# Designing a minibinder against ferrous iron transport protein A

The target is ferrous iron transport protein A from Acidobacteriota: MLPRRRTKRLTLEDVALSREATVAEIDGGRRVRSHLNTLGIHVGDVIRVVERAPFRGPVLVEIHGTRVALGRGIARKVKVDTDALRPGRPA

The starting binder is: MTLLERLRALADGKFEFYEVKADPDDPDRAGVLAIRDLDDGNRLVIYINARGRPLVARAPRDKPDELQPVDEEARRLARRLAPIVRDYFAAQ

The predicted pose of the binder on its target:
Amino acid sequence: MLPRRRTKRLTLEDVALSREATVAEIDGGRRVRSHLNTLGIHVGDVIRVVERAPFRGPVLVEIHGTRVALGRGIARKVKVDTDALRPGRPA
Amino acid sequence: MTLLERLRALADGKFEFYEVKADPDDPDRAGVLAIRDLDDGNRLVIYINARGRPLVARAPRDKPDELQPVDEEARRLARRLAPIVRDYFAAQ
């Protein structure tokens, strides 16, 4: 089982409501990365999860003061580092 | 008039609308997300996927897992918006 943890590669789909996470990596190749970059999502950005529609619906996130809705499939391709989140230096 | 402007007008300006961005390899997960914060602290959520299948939910903003009954007005709105969303994405 997990002595601890450490798998630190959660995805944006795994981040709890109202929590922030830092984008560590974007999977899915250049096409997906370019799509997310066009939406304003880049490696190193801090993203806050604003809402999750139930029943595997989309995730609404806030980045740089702007809200973007992402389907769960693409949200799973955004790897995050929740161990890097610190309360206290928000947007 | 854009899709979101049309939908917002049909909802009397009461919802914030967002286009849902999906993985290019799973386009049915695209669609429209609509959110309305209610005066009682609850949030009403409508998601209509690219095939026009609606989902409607209501929950407290601070307790999103505590789903509540959805009133008939919200269900009627979702049914009215659904074919518009479906037809838009079918034309893509």

All structures and outcomes here are computed, and none has been tested by experiment.

Variant 1. Provided Y18F/E19R is present, the binder's predicted hold on the target tightens. Binder Phe18 keeps the tyrosine's packing against target Leu60 and Arg67 without its hydroxyl, while Arg19, like the glutamate before it, only grazes target Ala69. These similar contacts do not reveal which swap helps. Both are carried forward in what becomes the current lead.

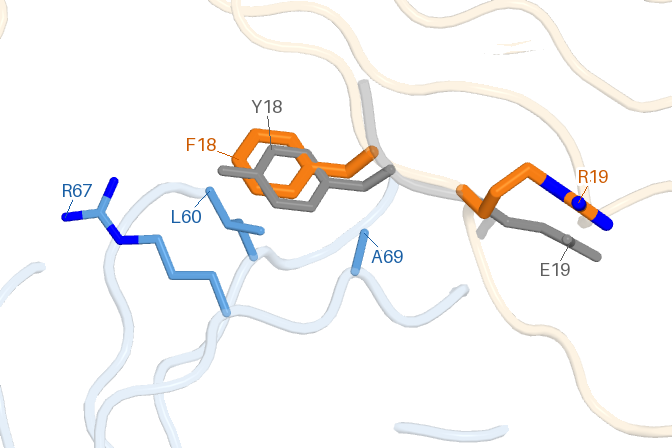
Y18F/E19R beside target Leu60, Arg67 and Ala69, with old side chains gray, new ones orange and target residues blue. Only one of the repeated predictions is pictured each time, with dashes for its possible hydrogen bonds; only those that persist from model to model count as bonds in the text.

Variant 2. Put simply, R43Y/L55I makes the modelled binder stick much less tightly than the current lead. Binder Tyr43 gives up the arginine's salt bridge to target Glu51 but hydrogen-bonds to the backbone of target Arg52. Binder Ile55 keeps the leucine's contact with target Phe55 and loses Pro54. Either change could be costly, and neither is kept.

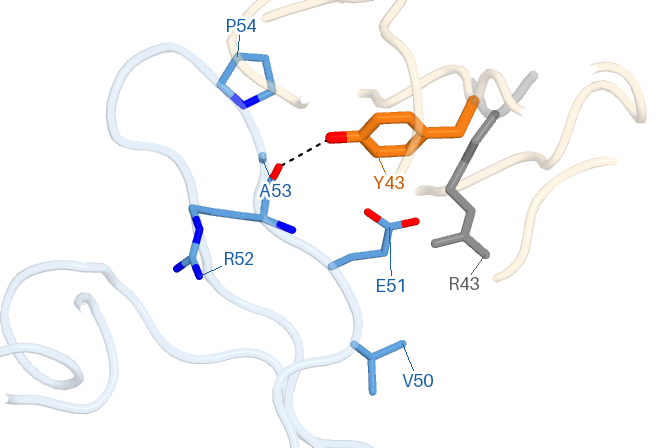
R43Y near target Glu51, Arg52 and Pro54.

Variant 3. L33Q/P64L makes predicted binding far weaker. In the current lead, binder Leu33 rests on target Pro58, and binder Pro64 on target Leu17. The variant cannot be placed reliably, so its contacts are unknown. A polar glutamine may suit the nonpolar proline ring poorly, though the second swap could also contribute.

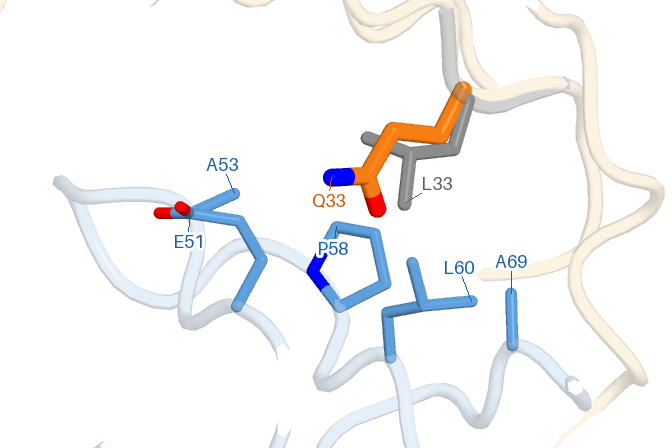
L33Q, overlaid on the earlier design's pose, near target Pro58, Leu60 and Ala69.

Variant 4. Once R58V is made, the binder is expected to grip about as tightly as the current lead. Neither arginine nor valine at binder position 58 touches the target consistently, which probably explains the indifference. Arg58 stays.

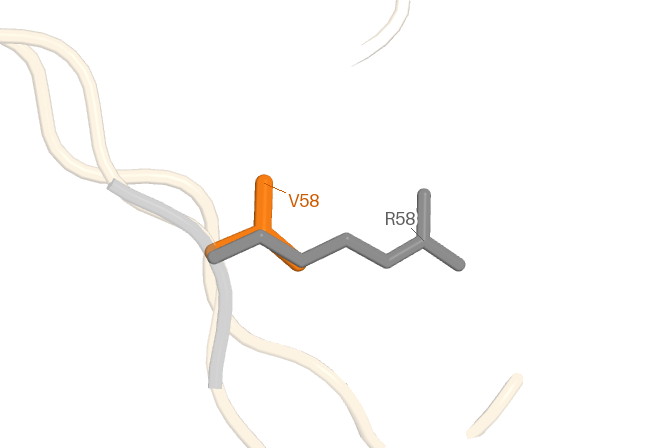
R58V, with no target residue close enough to be drawn.

Variant 5. With R19D/V20M present, the computed hold loosens sharply. Binder Asp19 skims target Ala69, as the arginine does. Binder Val20 lies against target Pro58 and Ala69, whereas Met20 touches Pro58 and Gly71. The longer side chain may fit poorly here, but its effect cannot be separated from the neighbouring charge reversal.

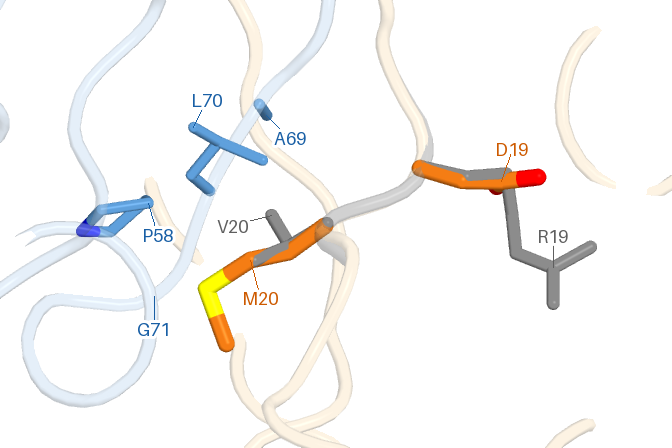
R19D/V20M beside target Pro58, Ala69, Leu70 and Gly71.

Variant 6. In short, V20F/K21V is predicted to make the binder stick far less tightly. Binder Phe20 retains the valine's contacts with target Pro58 and Ala69. Binder Lys21 packs against target Leu39 and forms backbone hydrogen bonds with Ala69 and Gly71, but Val21 keeps only the Gly71 bond. A short side chain at 21, extra bulk at 20, or both may disturb this backbone pairing.

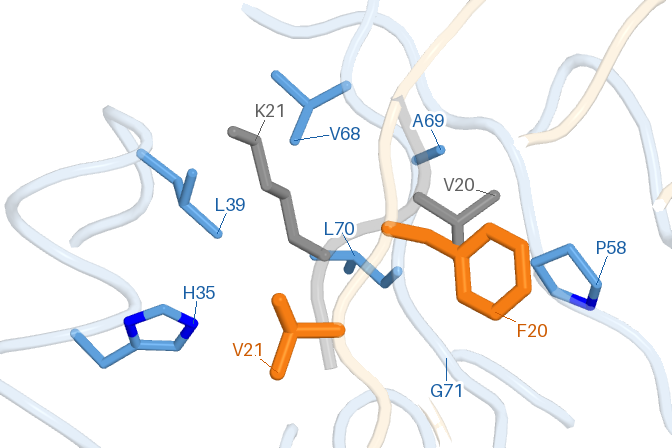
V20F/K21V near target Leu39, Pro58, Ala69 and Gly71.

Variant 7. F18S/R19M makes binding much weaker in the model, and no dependable pose emerges. Serine is too small to replace the ring of binder Phe18 against target Leu60 and Arg67. That seems the likelier cause, since binder Arg19 only brushes target Ala69, but the swaps are not tested separately.

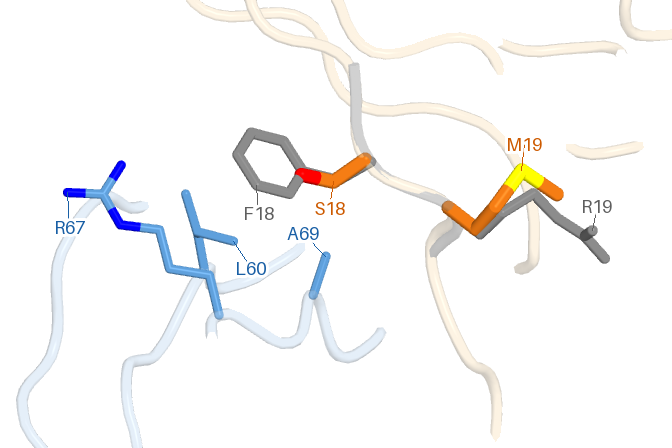
F18S/R19M beside target Leu60, Arg67 and Ala69.

Variant 8. Once L33A is made, the predicted grip is far looser than the current lead's. Binder Leu33 packs against target Pro58, which alanine hardly reaches. A new salt bridge between binder Glu16 and target Arg67 does not compensate. This single swap suggests that position 33 needs nonpolar bulk, to cover the proline or to support the binder's own strands.

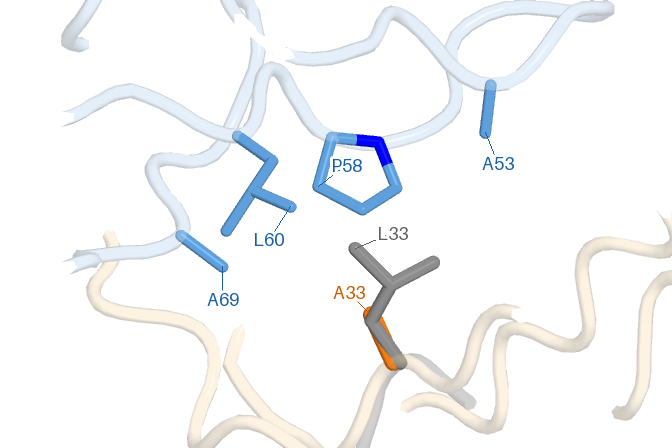
L33A near target Ala53, Pro58, Leu60 and Ala69.

Variant 9. Provided V20M/L33S is present, the expected hold slackens greatly. Binder Val20 and Leu33 both meet target Pro58 in the current lead, and replacing them leaves no trustworthy pose. A small, polar serine plausibly repeats the problem seen with alanine, and Met20 may add to it.

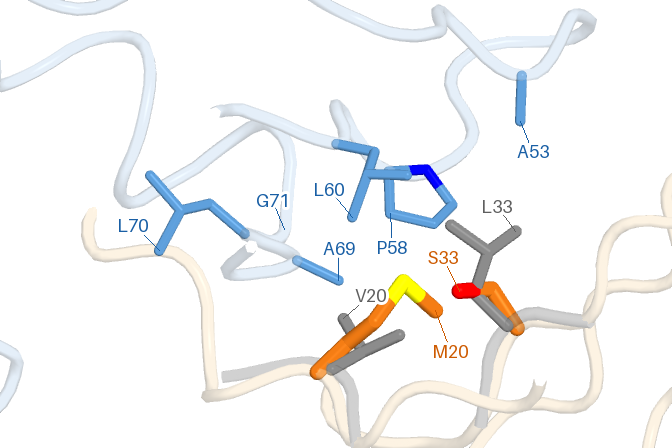
V20M/L33S, overlaid on the earlier design's pose, near target Pro58, Ala69 and Gly71.

Variant 10. Put simply, R19I/D25K leaves the modelled binder sticking about as well as before. Binder Ile19 makes the same glancing contact with target Ala69 as arginine. Binder Lys25 loses the aspartate's salt bridge to target Arg31. Unless the swaps offset each other, neither that bridge nor the charge at 19 seems essential. The current lead is unchanged.

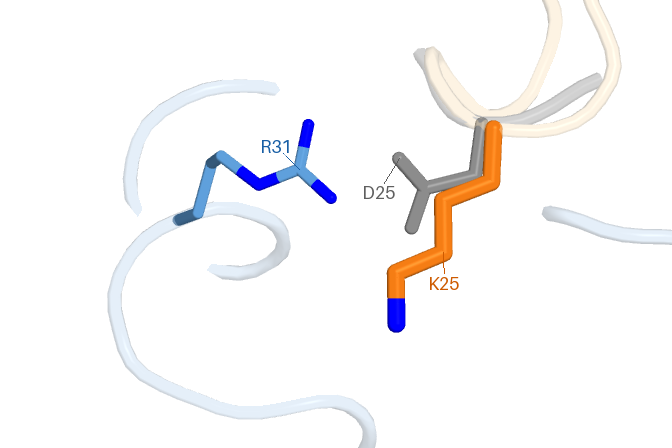
D25K beside target Arg31.

Variant 11. K21H makes predicted binding stronger. Binder His21 preserves the lysine's packing on target Leu39 and both backbone hydrogen bonds, to Ala69 and Gly71. Nearby, binder Pro24 gains contact with target Val32. A compact, largely uncharged ring may sit better beside the leucine and help the following loop settle. K21H joins Y18F/E19R in the current lead.

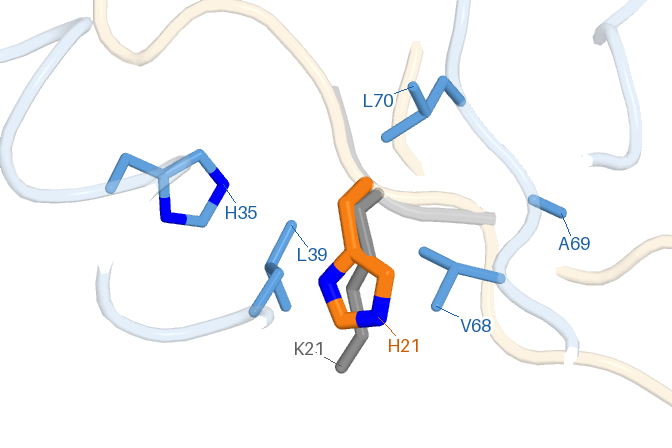
K21H near target His35, Leu39, Ala69 and Leu70.

Variant 12. Once P64T is made, the computed grip roughly matches the current lead's. Binder Pro64 has no persistent target contact in this lead, and threonine only brushes target Leu17, Glu51, Arg52 and Pro54. Such light loop contacts apparently add little, and the proline stays.

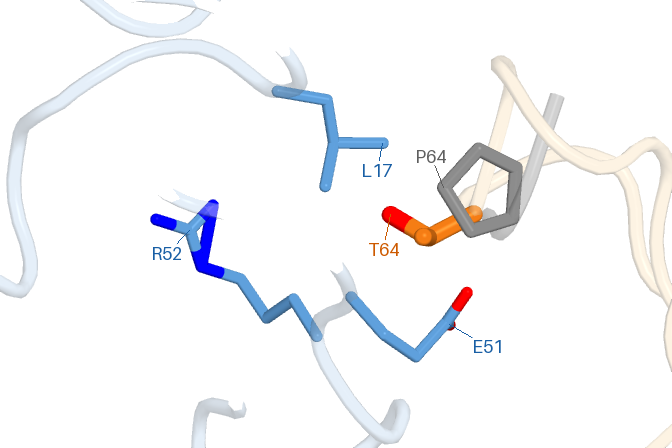
P64T near target Leu17, Glu51 and Arg52.

Variant 13. With V20I present, the predicted hold is essentially unchanged. Binder Ile20 packs on target Pro58 as valine does. Binder Tyr47 gains contact with target Ala53 and hydrogen bonds to the backbone of Pro54 and Phe55, without net benefit. Isoleucine probably fits because it keeps valine's branched shape, but it is not adopted.

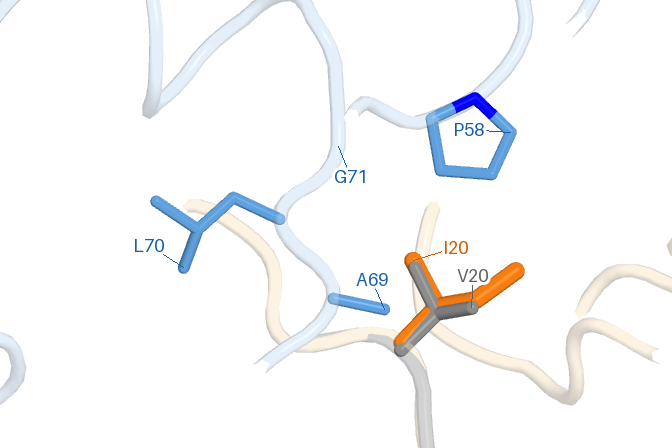
V20I beside target Pro58, Ala69, Leu70 and Gly71.

Variant 14. In short, H21I/P54A makes the binder stick less tightly in the model. Binder Ile21 keeps the histidine's backbone bonds and its contact with target Leu39, and adds target Leu70. Binder position 54 has no lasting target contact as proline or alanine. The contacts do not explain the decline, which could come from either swap.

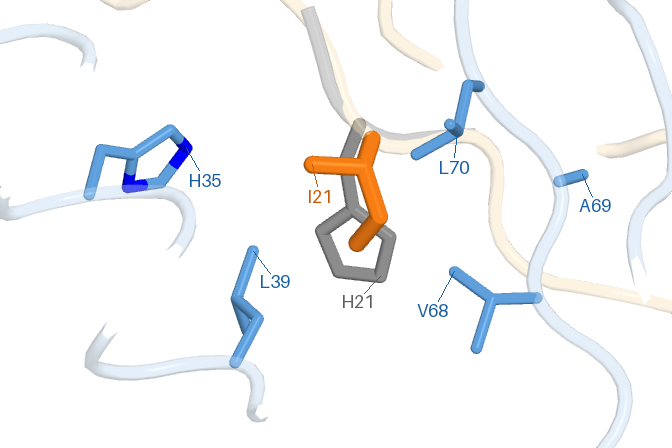
H21I near target His35, Leu39, Ala69 and Leu70.

Variant 15. R43Y alone makes predicted binding little different. Binder Tyr43 still packs on target Glu51 but loses the salt bridge, and binder Arg61 forms one instead, perhaps compensating. Binder Leu33 also slips off target Pro58, hinting that its bulk matters beyond that one contact. The result casts suspicion on L55I in variant 2, although the lead has since changed. Arg43 is retained.

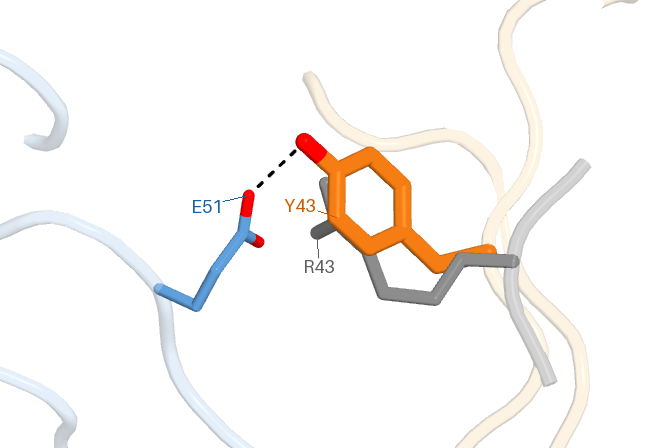
R43Y beside target Glu51.

Variant 16. Once A22L/L55V is made, the binder is expected to grip far more loosely than the current lead. Binder Ala22 hydrogen-bonds through its backbone to target His35, whereas Leu22 loses that bond and only grazes His35 and Ile74. Binder Val55 keeps target Phe55 and adds Pro54, but binder Leu67 loses its contact with that proline. Crowding at 22 or altered branching at 55 could be responsible.

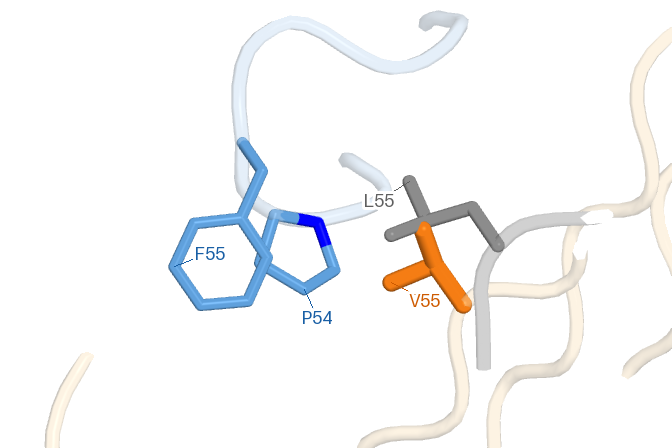
L55V beside target Pro54 and Phe55.

The best design overall is variant 11, carrying Y18F/E19R/K21H. It is predicted to bind far better than the starting design, with a confidently modelled interface.

Its sequence is: MTLLERLRALADGKFEFFRVHADPDDPDRAGVLAIRDLDDGNRLVIYINARGRPLVARAPRDKPDELQPVDEEARRLARRLAPIVRDYFAAQ

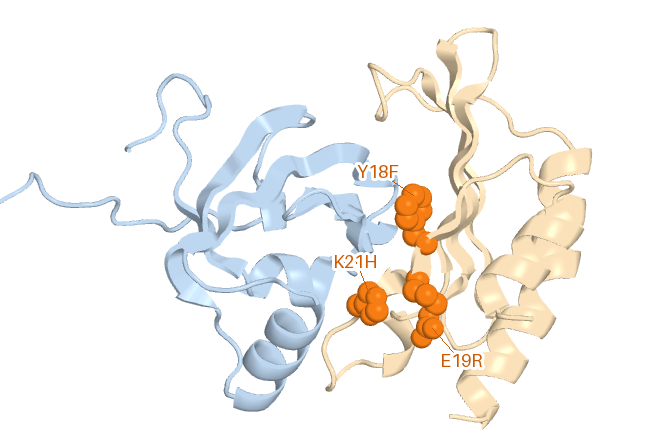
The final complex, with the target pale blue, the binder pale orange and side chains that differ from the start as orange spheres.

The predictions favor a binder whose first strand pairs with the backbone of target Ala69 and Gly71. Along that strand, they favor phenylalanine at 18 against target Leu60 and Arg67, valine or isoleucine at 20 against Pro58, and histidine at 21 against Leu39. Binder Leu33 and Tyr47 also cover target Pro58, while binder Leu55, Ala57 and Leu67 give target Pro54 and Phe55 nonpolar partners. Binder positions 58 and 64, and probably 19, tolerate some change. The salt bridges from binder Asp25 and Arg43 appear dispensable, while that from binder Asp23 to target Lys77 is untested.

The clearest thing to avoid is shrinking binder Leu33. On the evidence of paired swaps only, the predictions also disfavor polar residues at 33, serine at 18, methionine or phenylalanine at 20, leucine at 22, and valine or isoleucine at 21 or 55.